The target is a flavin reductase from Alteromonas sp. RKMC-009.

Target sequence: MTMSIKQNLRRALGQFPTGVTVMTARKGNELVGVTASSFNTVSLEPPLILWSIDKAAFSADIFINSDYFTVNVLNESQTDISNKFASKGADKFSDVDFENGLGNVPLLNHCIANFQCEVWNVHDGGDHYIIIGEVKKYDYSENLKPLVFSQGQYSSLVPMATLQN

Starting minibinder sequence: NDEDEEEFAAEVRRMQEALVELAREIYDGEPDEDPFKNFMRRLQKRHPLKRMERRLEELLAEYPGSPSAPDARAALARVRELLAALPQ

Predicted complex (target, then binder):
């Protein structure tokens, strides 16, 4: 099988495991959410995070022009949520359990963590926008396990001590 | 209270300094030939201005009697003026 240069790069990048997030925002009555694996920390003081979104994504204009967005860090049981917000289409929120948080942005329930952010700034990242957020509110669970994405597949974490048995 | 007032005053002063530079860039900056660069530059001014607007509103609501409140109201008016001056 012959892979294109982009397909080969994408495969190489996929060797780096990530958590899985759903990024949410609002424009008036329009709710948007997109599954992303680009979440990363930037700073503790001020408390900043980043992620990136494809400039061609339907929701990109909403995210870059919004005052707020929420990072919803998925747990291992939320693959259906991950798939829903990775797909194209309207009205992804009708069967999703959420509340309105800061800026009336959807705050997804049952996540391992949520970061409610004010947009700090937006930068050009080639075919993506880089979005930096300042964390204004957050919550997390110590009793849930994160959803992991690695090598094109969803995975869960197992502590190293458990593996040695 | 005295720590709070010093912090309020310092924050307003930092925003006033940032507003001078943002105003220079908005009024004196020349457009780029590339429309995307112009779009990005406008976006990168709008976000800091919107954050300052929200922060000034918070400070004024929390400390309406502060000796720094008049400066904060002037800064807020300036932020809103600059936001209105940004194209689209």
């Amino acid at each position: 099988m012959t892979m294109s240069i982009k397909q080969n790069l994408r495969r190489a990048l996929g060797q780096f495991p990530t958590g899985v997030t759903v990024m949410t925002a609002r424009k008036g009555n329009e709710l948007v959410g997109v599954t992303a694996s680009s979440f990363n920390t930037v700073s503790l003081e001020p408390p900043l995070i980043l992620w990136s979104i494809d400039k061609a994504a339907f929701s990109a204009d909403i995210f870059i022009n919004s005052d707020y967005f929420t990072v919803n860090v998925l747990n291992e049981s939320q693959t259906d949520i991950s798939n829903k917000f990775a797909s194209k289409g309207a009205d992804k929120f009708s069967d999703v359990d959420f509340e309105n948080g800061l800026g009336n942005v959807p705050l997804l329930n049952h996540c391992i963590a949520n970061f409610q952010c004010e947009v700090w700034n937006v930068h050009d990242g080639g075919d993506h926008y880089i979005i930096i957020g300042e964390v204004k509110k957050y919550d997390y669970s110590e009793n849930l396990k994160p959803l992991v994405f690695s090598q094109g597949q969803y995975s869960s974490l197992v502590p190293m001590a458990t593996l040695q048995n | 209270n005295d720590e709070d007032e010093e912090e309020f005053a310092a924050e307003v002063r930092r925003m006033q300094e940032a507003l001078v530079e943002l105003a220079r860039e908005i009024y004196d900056g020349e457009p780029d030939e590339d429309p995307f660069k112009n779009f990005m530059r406008r976006l990168q001014k709008r976000h800091p201005l919107k954050r300052m607007e929200r922060r000034l509103e918070e400070l004024l609501a929390e400390y309406p009697g502060s000796p720094s409140a008049p400066d904060a109201r002037a800064a807020l008016a300036r932020v809103r003026e600059l936001l209105a001056a940004l194209p689209q």

All structures and binding effects described here are computed predictions, not experimental findings.

The first design carries Q44N/K45M/K50R/R54H, all in binder helix 2, and the predicted effect on affinity is beneficial. K50 only grazes target D67, whereas R50 packs against it and forms a salt bridge. H54 replaces the salt bridges of R54 to target D67 and E118 with hydrogen bonds, and also engages target Y68. N44 keeps the hydrogen bond to the target V122 backbone but loses N121 and H123, while position 45 makes no steady contact. No mutation can be credited alone, and together they define the new parent sequence.

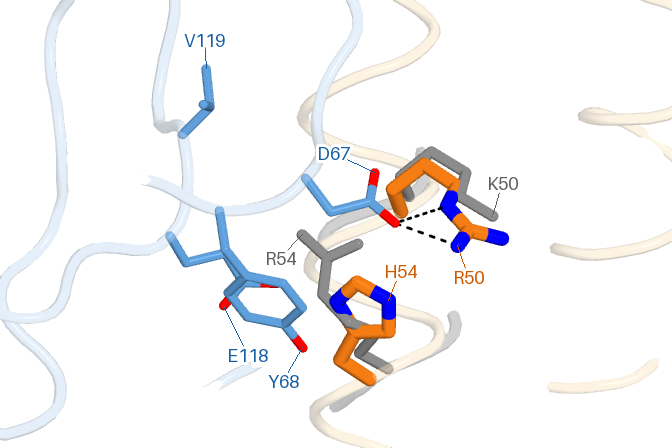
R54H and K50R near target D67, Y68 and E118, with old side chains in gray, new ones in orange and target residues in blue. These views use one predicted model apiece and draw its polar contacts as dashes; only those that persist from model to model count as bonds in the text.

P31E/R50K/H54R/P87A is predicted to render the binder less potent than the parent sequence. Positions 31 and 87 make no steady target contact. K50 loses the salt bridge to target D67, and R54 pairs with target D67 and E118 but gives up Y68. These reversions suggest that R50, H54 or both contribute to the earlier gain.

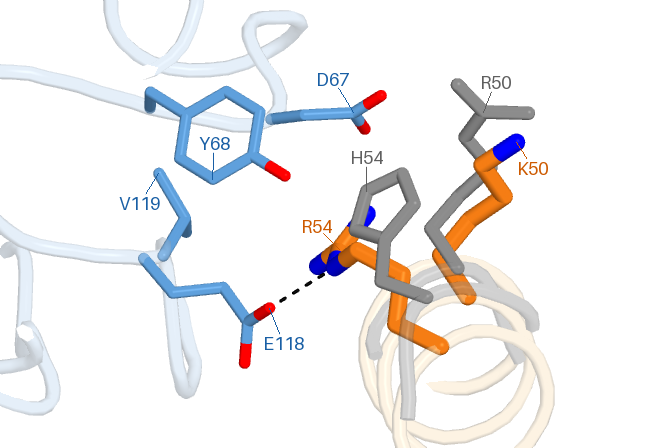
H54R and R50K near target D67, Y68 and E118.

N1S is expected to be neutral for binding. Neither asparagine nor serine at the binder's N-terminus contacts the target steadily, and the mutation is not retained.

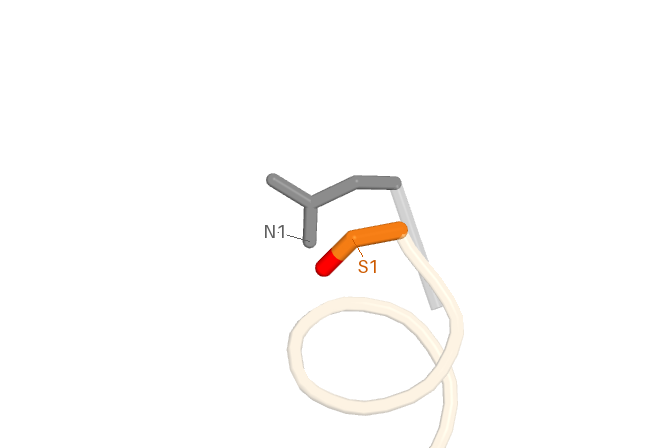
N1S, with no target residue close enough to be drawn.

Against the target, the N44Q/R51K form is predicted to perform far worse than the parent sequence. No reliable binding arrangement emerges, so its contacts are unknown. In the parent, R51 packs on target E118 and W120 and hydrogen-bonds to the W120 backbone. Because Q44 is accommodated in the starting design, R51K is the likelier cause: lysine keeps the charge but lacks arginine's flat, hydrogen-bonding guanidinium group.

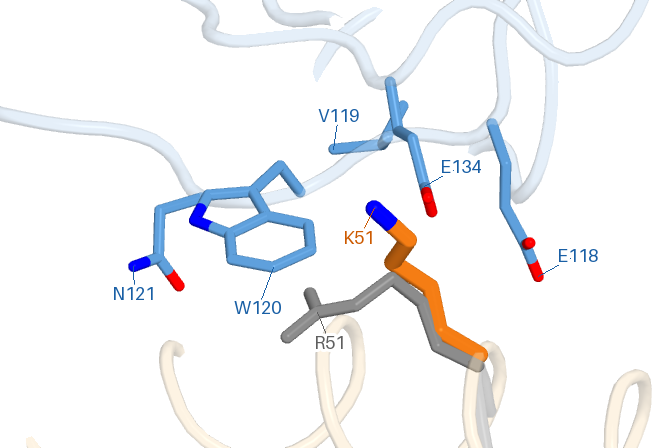
R51K, laid onto the parent's pose, near target E118, V119 and W120.

When N44E is introduced, the modelled complex is about as tight as before. E44 trades the bond to the target V122 backbone for hydrogen bonds to target N121 and H123. Binder M40 and H47 gain packing, while R50 no longer packs on target D67 and H54 loses its bonds to D67 and Y68. Gains and losses appear to cancel, and N44 stays.

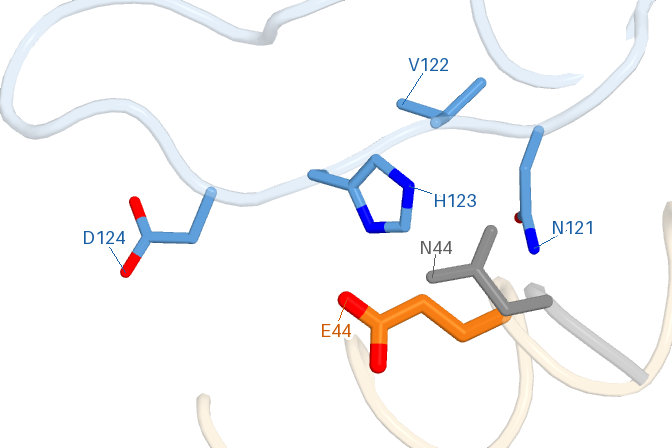
N44E near target N121, V122 and H123.

Judged against the parent sequence, the R46Q/R51N variant has a looser predicted hold on the target. Position 46 only brushes target N65 in either form. The shorter N51 still packs on target E118 and bonds to the V119 backbone, but it loses W120, and binder H54 lets go of target Y68 and its bond to E118. This suggests that arginine's reach helps seat this part of the helix.

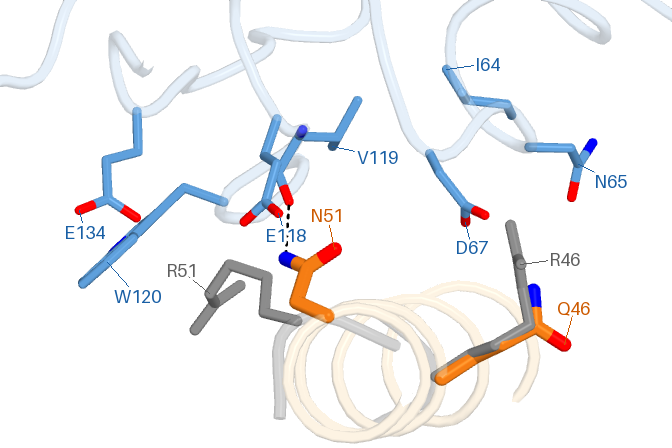
R51N and R46Q near target N65, E118, V119 and W120.

For F36Q/R46Y, essentially no effect on affinity is expected. F36 packs on target D124 and Y129, whereas Q36 only skims target K55 and Y129. Y46 gains a hydrogen bond to target D67 as binder H54 loses its own. Either both positions are tolerant or the mutations offset each other, and neither is kept.

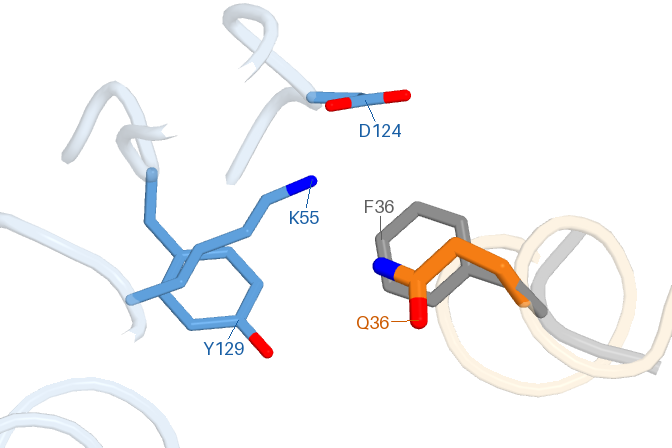
F36Q near target K55, D124 and Y129.

L43F/R46E/R50I/R51F is predicted to make the binder much less potent than the parent sequence. The complex cannot be modelled with confidence. Isoleucine cannot form the salt bridge of R50 to target D67, phenylalanine cannot supply the side-chain hydrogen bonding of R51, and F43 adds bulk where leucine packs on target I64 and V122. Any of these could be responsible, as could the charge reversal at 46.

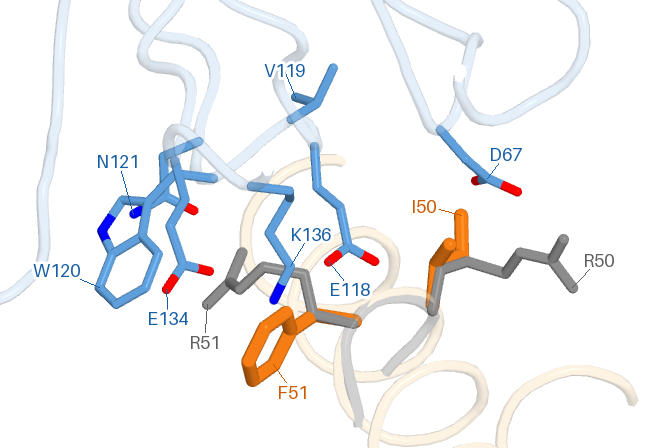
R51F and R50I, laid onto the parent's pose, near target D67, E118 and W120.

The computed effect of R51L is strongly unfavorable for binding. This single mutation leaves the binder without a dependable placement, which isolates position 51 as critical. Leucine offers nonpolar packing but no side-chain donor for the target W120 backbone and no charge to complement target E118, so R51 probably serves as a polar anchor.

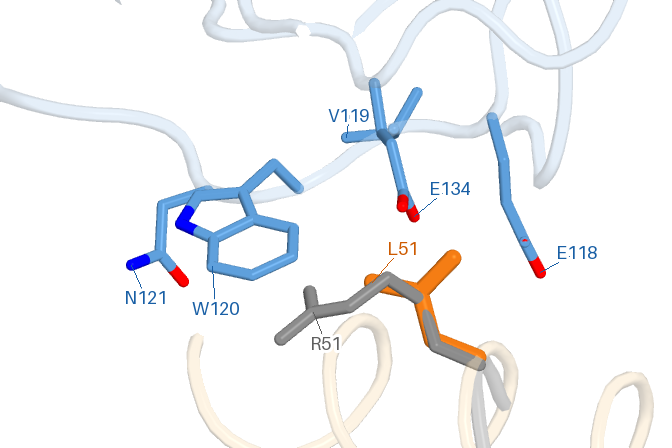
R51L, laid onto the parent's pose, near target E118, V119 and W120.

The R24A/P87A form is predicted to perform better against the target than the parent sequence. The positions lie in binder helices 1 and 3, and neither has a steady target contact before or after. At the interface, binder H54 loses its hydrogen bond to target D67, so the contacts do not explain the gain. Alanine's preference for helices may help the fold. This design becomes the parent sequence.

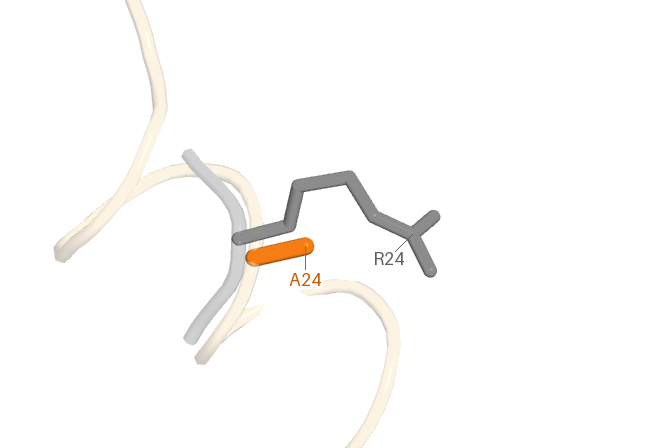
R24A, with no target residue close enough to be drawn.

With P48L, the predicted complex is tighter. P48 lightly touches target W120 and N121, L48 makes no steady contact, and binder R51 loses a hydrogen bond to the target V119 backbone. The benefit may instead come from removing a proline from within helix 2, where it interrupts backbone hydrogen bonding between H47 and R51. P48L is carried into the parent sequence.

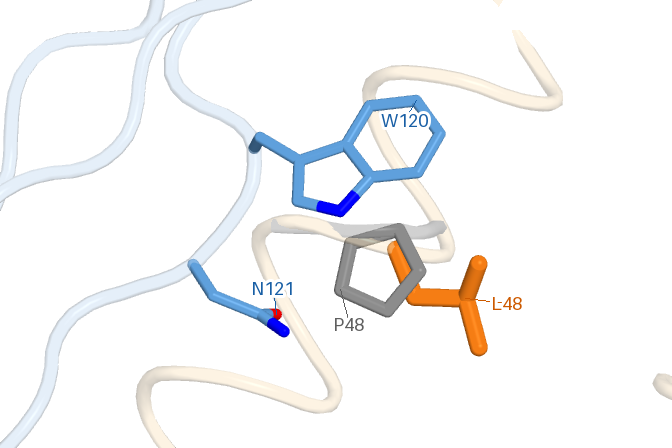
P48L near target W120 and N121.

Relative to the parent sequence, the predicted hold of L43D/H47Y/R50K/R51F is far looser. No trustworthy model of the complex results. D43 would put a charge against the nonpolar target I64 and V122, Y47 enlarges a central side chain, and the arginines that engage target D67 and W120 are gone. Losing R51 may suffice, but the contributions cannot be separated.

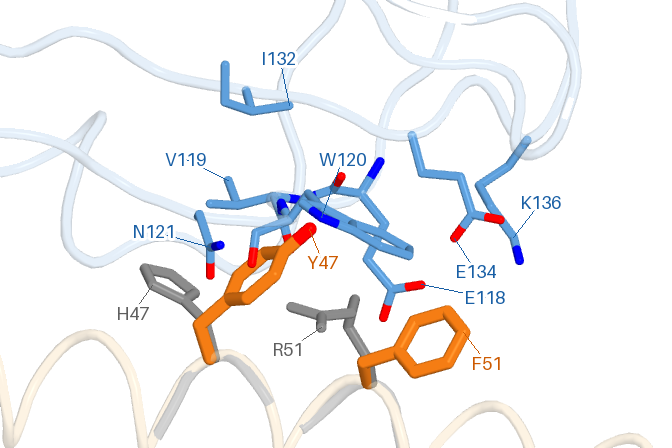
H47Y and R51F, laid onto the parent's pose, near target E118, V119 and W120.

For H47Y alone, the predicted effect on affinity is highly detrimental. Like histidine, Y47 hydrogen-bonds to the target I64 backbone and packs on V119, and it adds packing on target I64 and V122. The contacts therefore do not account for the loss. One possibility is that the larger ring fits poorly between the target's helix and strand.

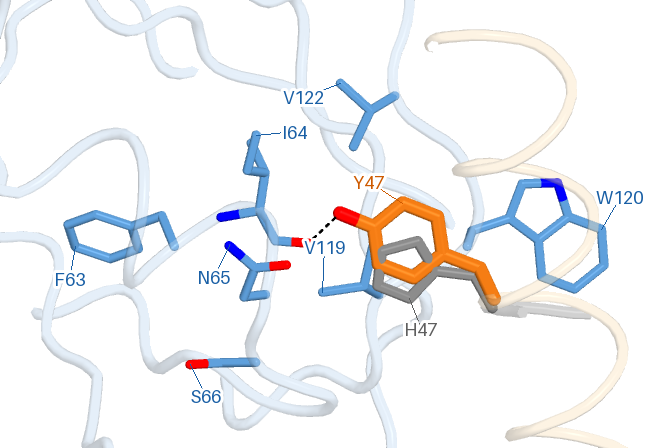
H47Y near target I64, V119 and V122.

F39W/R50G is expected to leave the binder less potent than the parent sequence. W39 keeps the packing on target I64 and extends it to Y129. G50, however, loses the salt bridge and packing with target D67 and barely reaches E118. Glycine also tends to destabilize helices, making R50G the more plausible cause, although it is not tested alone.

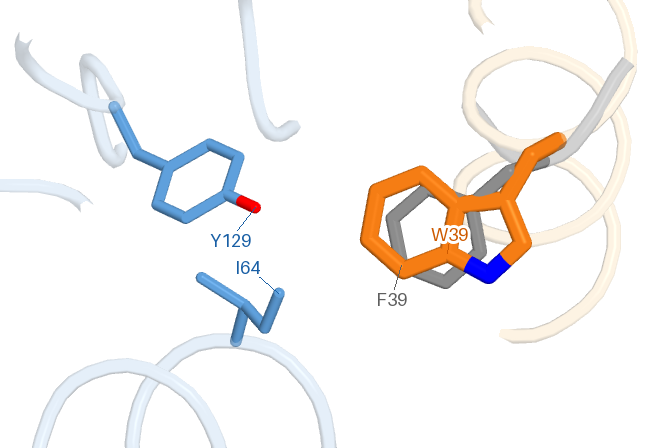
F39W near target I64 and Y129.

N44S/H54R is computed to be unfavorable for binding. S44 bonds to target N121 instead of the V122 backbone. R54 forms salt bridges with target D67 and E118 and still packs on Y68, but loses the hydrogen bond to it. Binder R51 also stops packing on target E118, and binder E58 comes close to that like-charged residue. Either mutation may contribute, but the added salt bridges evidently do not compensate.

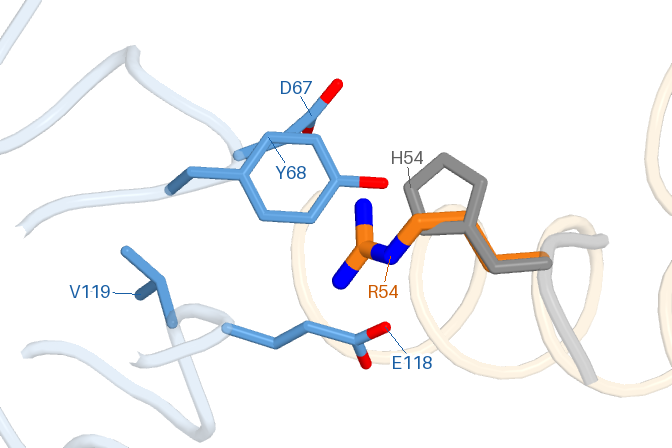
H54R near target D67, Y68 and E118.

Against the target, F36V/L43F/N44Q/R50E is predicted to fare far worse than the parent sequence. No convincing bound arrangement is found, even though H47 and R51 are intact. E50 would face target D67 with a like charge, F43 may crowd target I64 and V122, and V36 offers less surface to target Y129. The individual effects, including that of N44Q, remain unresolved.

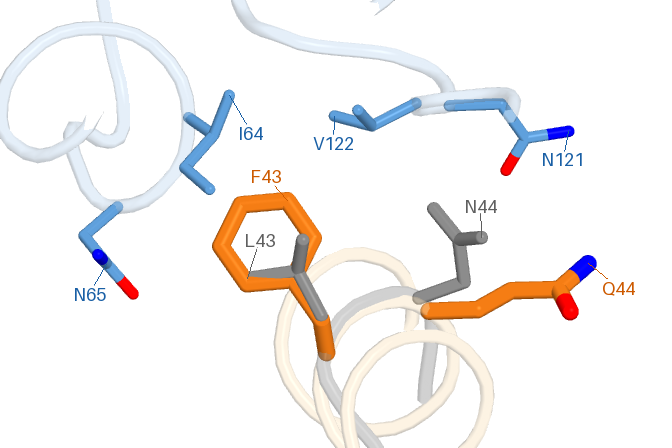
L43F and N44Q, laid onto the parent's pose, near target I64, N121 and V122.

The best design overall carries R24A/Q44N/K45M/P48L/K50R/R54H/P87A. Its interface is modelled with confidence, and it is predicted to bind far better than the starting design.

Final sequence: NDEDEEEFAAEVRRMQEALVELAAEIYDGEPDEDPFKNFMRRLNMRHLLRRMEHRLEELLAEYPGSPSAPDARAALARVRELLAALAQ

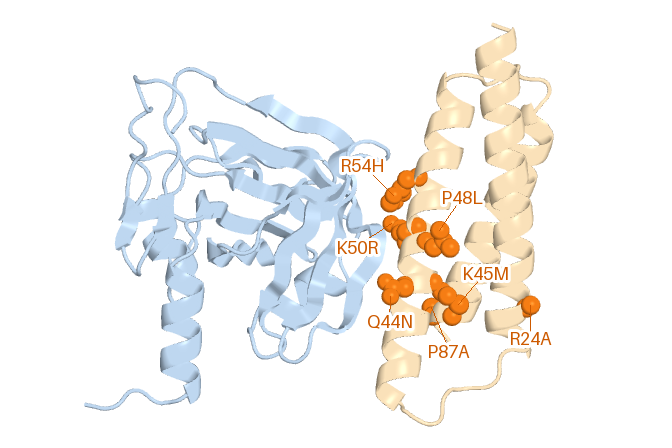
The final complex, with the target in pale blue, the binder in pale orange and side chains that differ from the start as orange spheres.

The predictions favor a binder that presents one proline-free helix, nonpolar at one end of its contact face and polar at the other. Binder F36, F39, M40 and L43 cover target I64, V122 and Y129, although position 36 accepts glutamine alongside R46Y. Position 44 suits a polar side chain, asparagine or glutamate, that hydrogen-bonds to the target strand at N121–H123. R46 bonds to target N65 in the final model but appears replaceable.

The clearest preferences are histidine at 47, bonded to the target I64 backbone, and arginine at 51, against target E118 and W120. Designs with combined mutations also support arginine at 50, paired with target D67, and histidine at 54, bonded to target Y68 and E118. The predictions argue against tyrosine at 47 and any tested replacement of R51 and, less directly, against bulk or charge at 43, an acid or glycine at 50, and arginine at 54.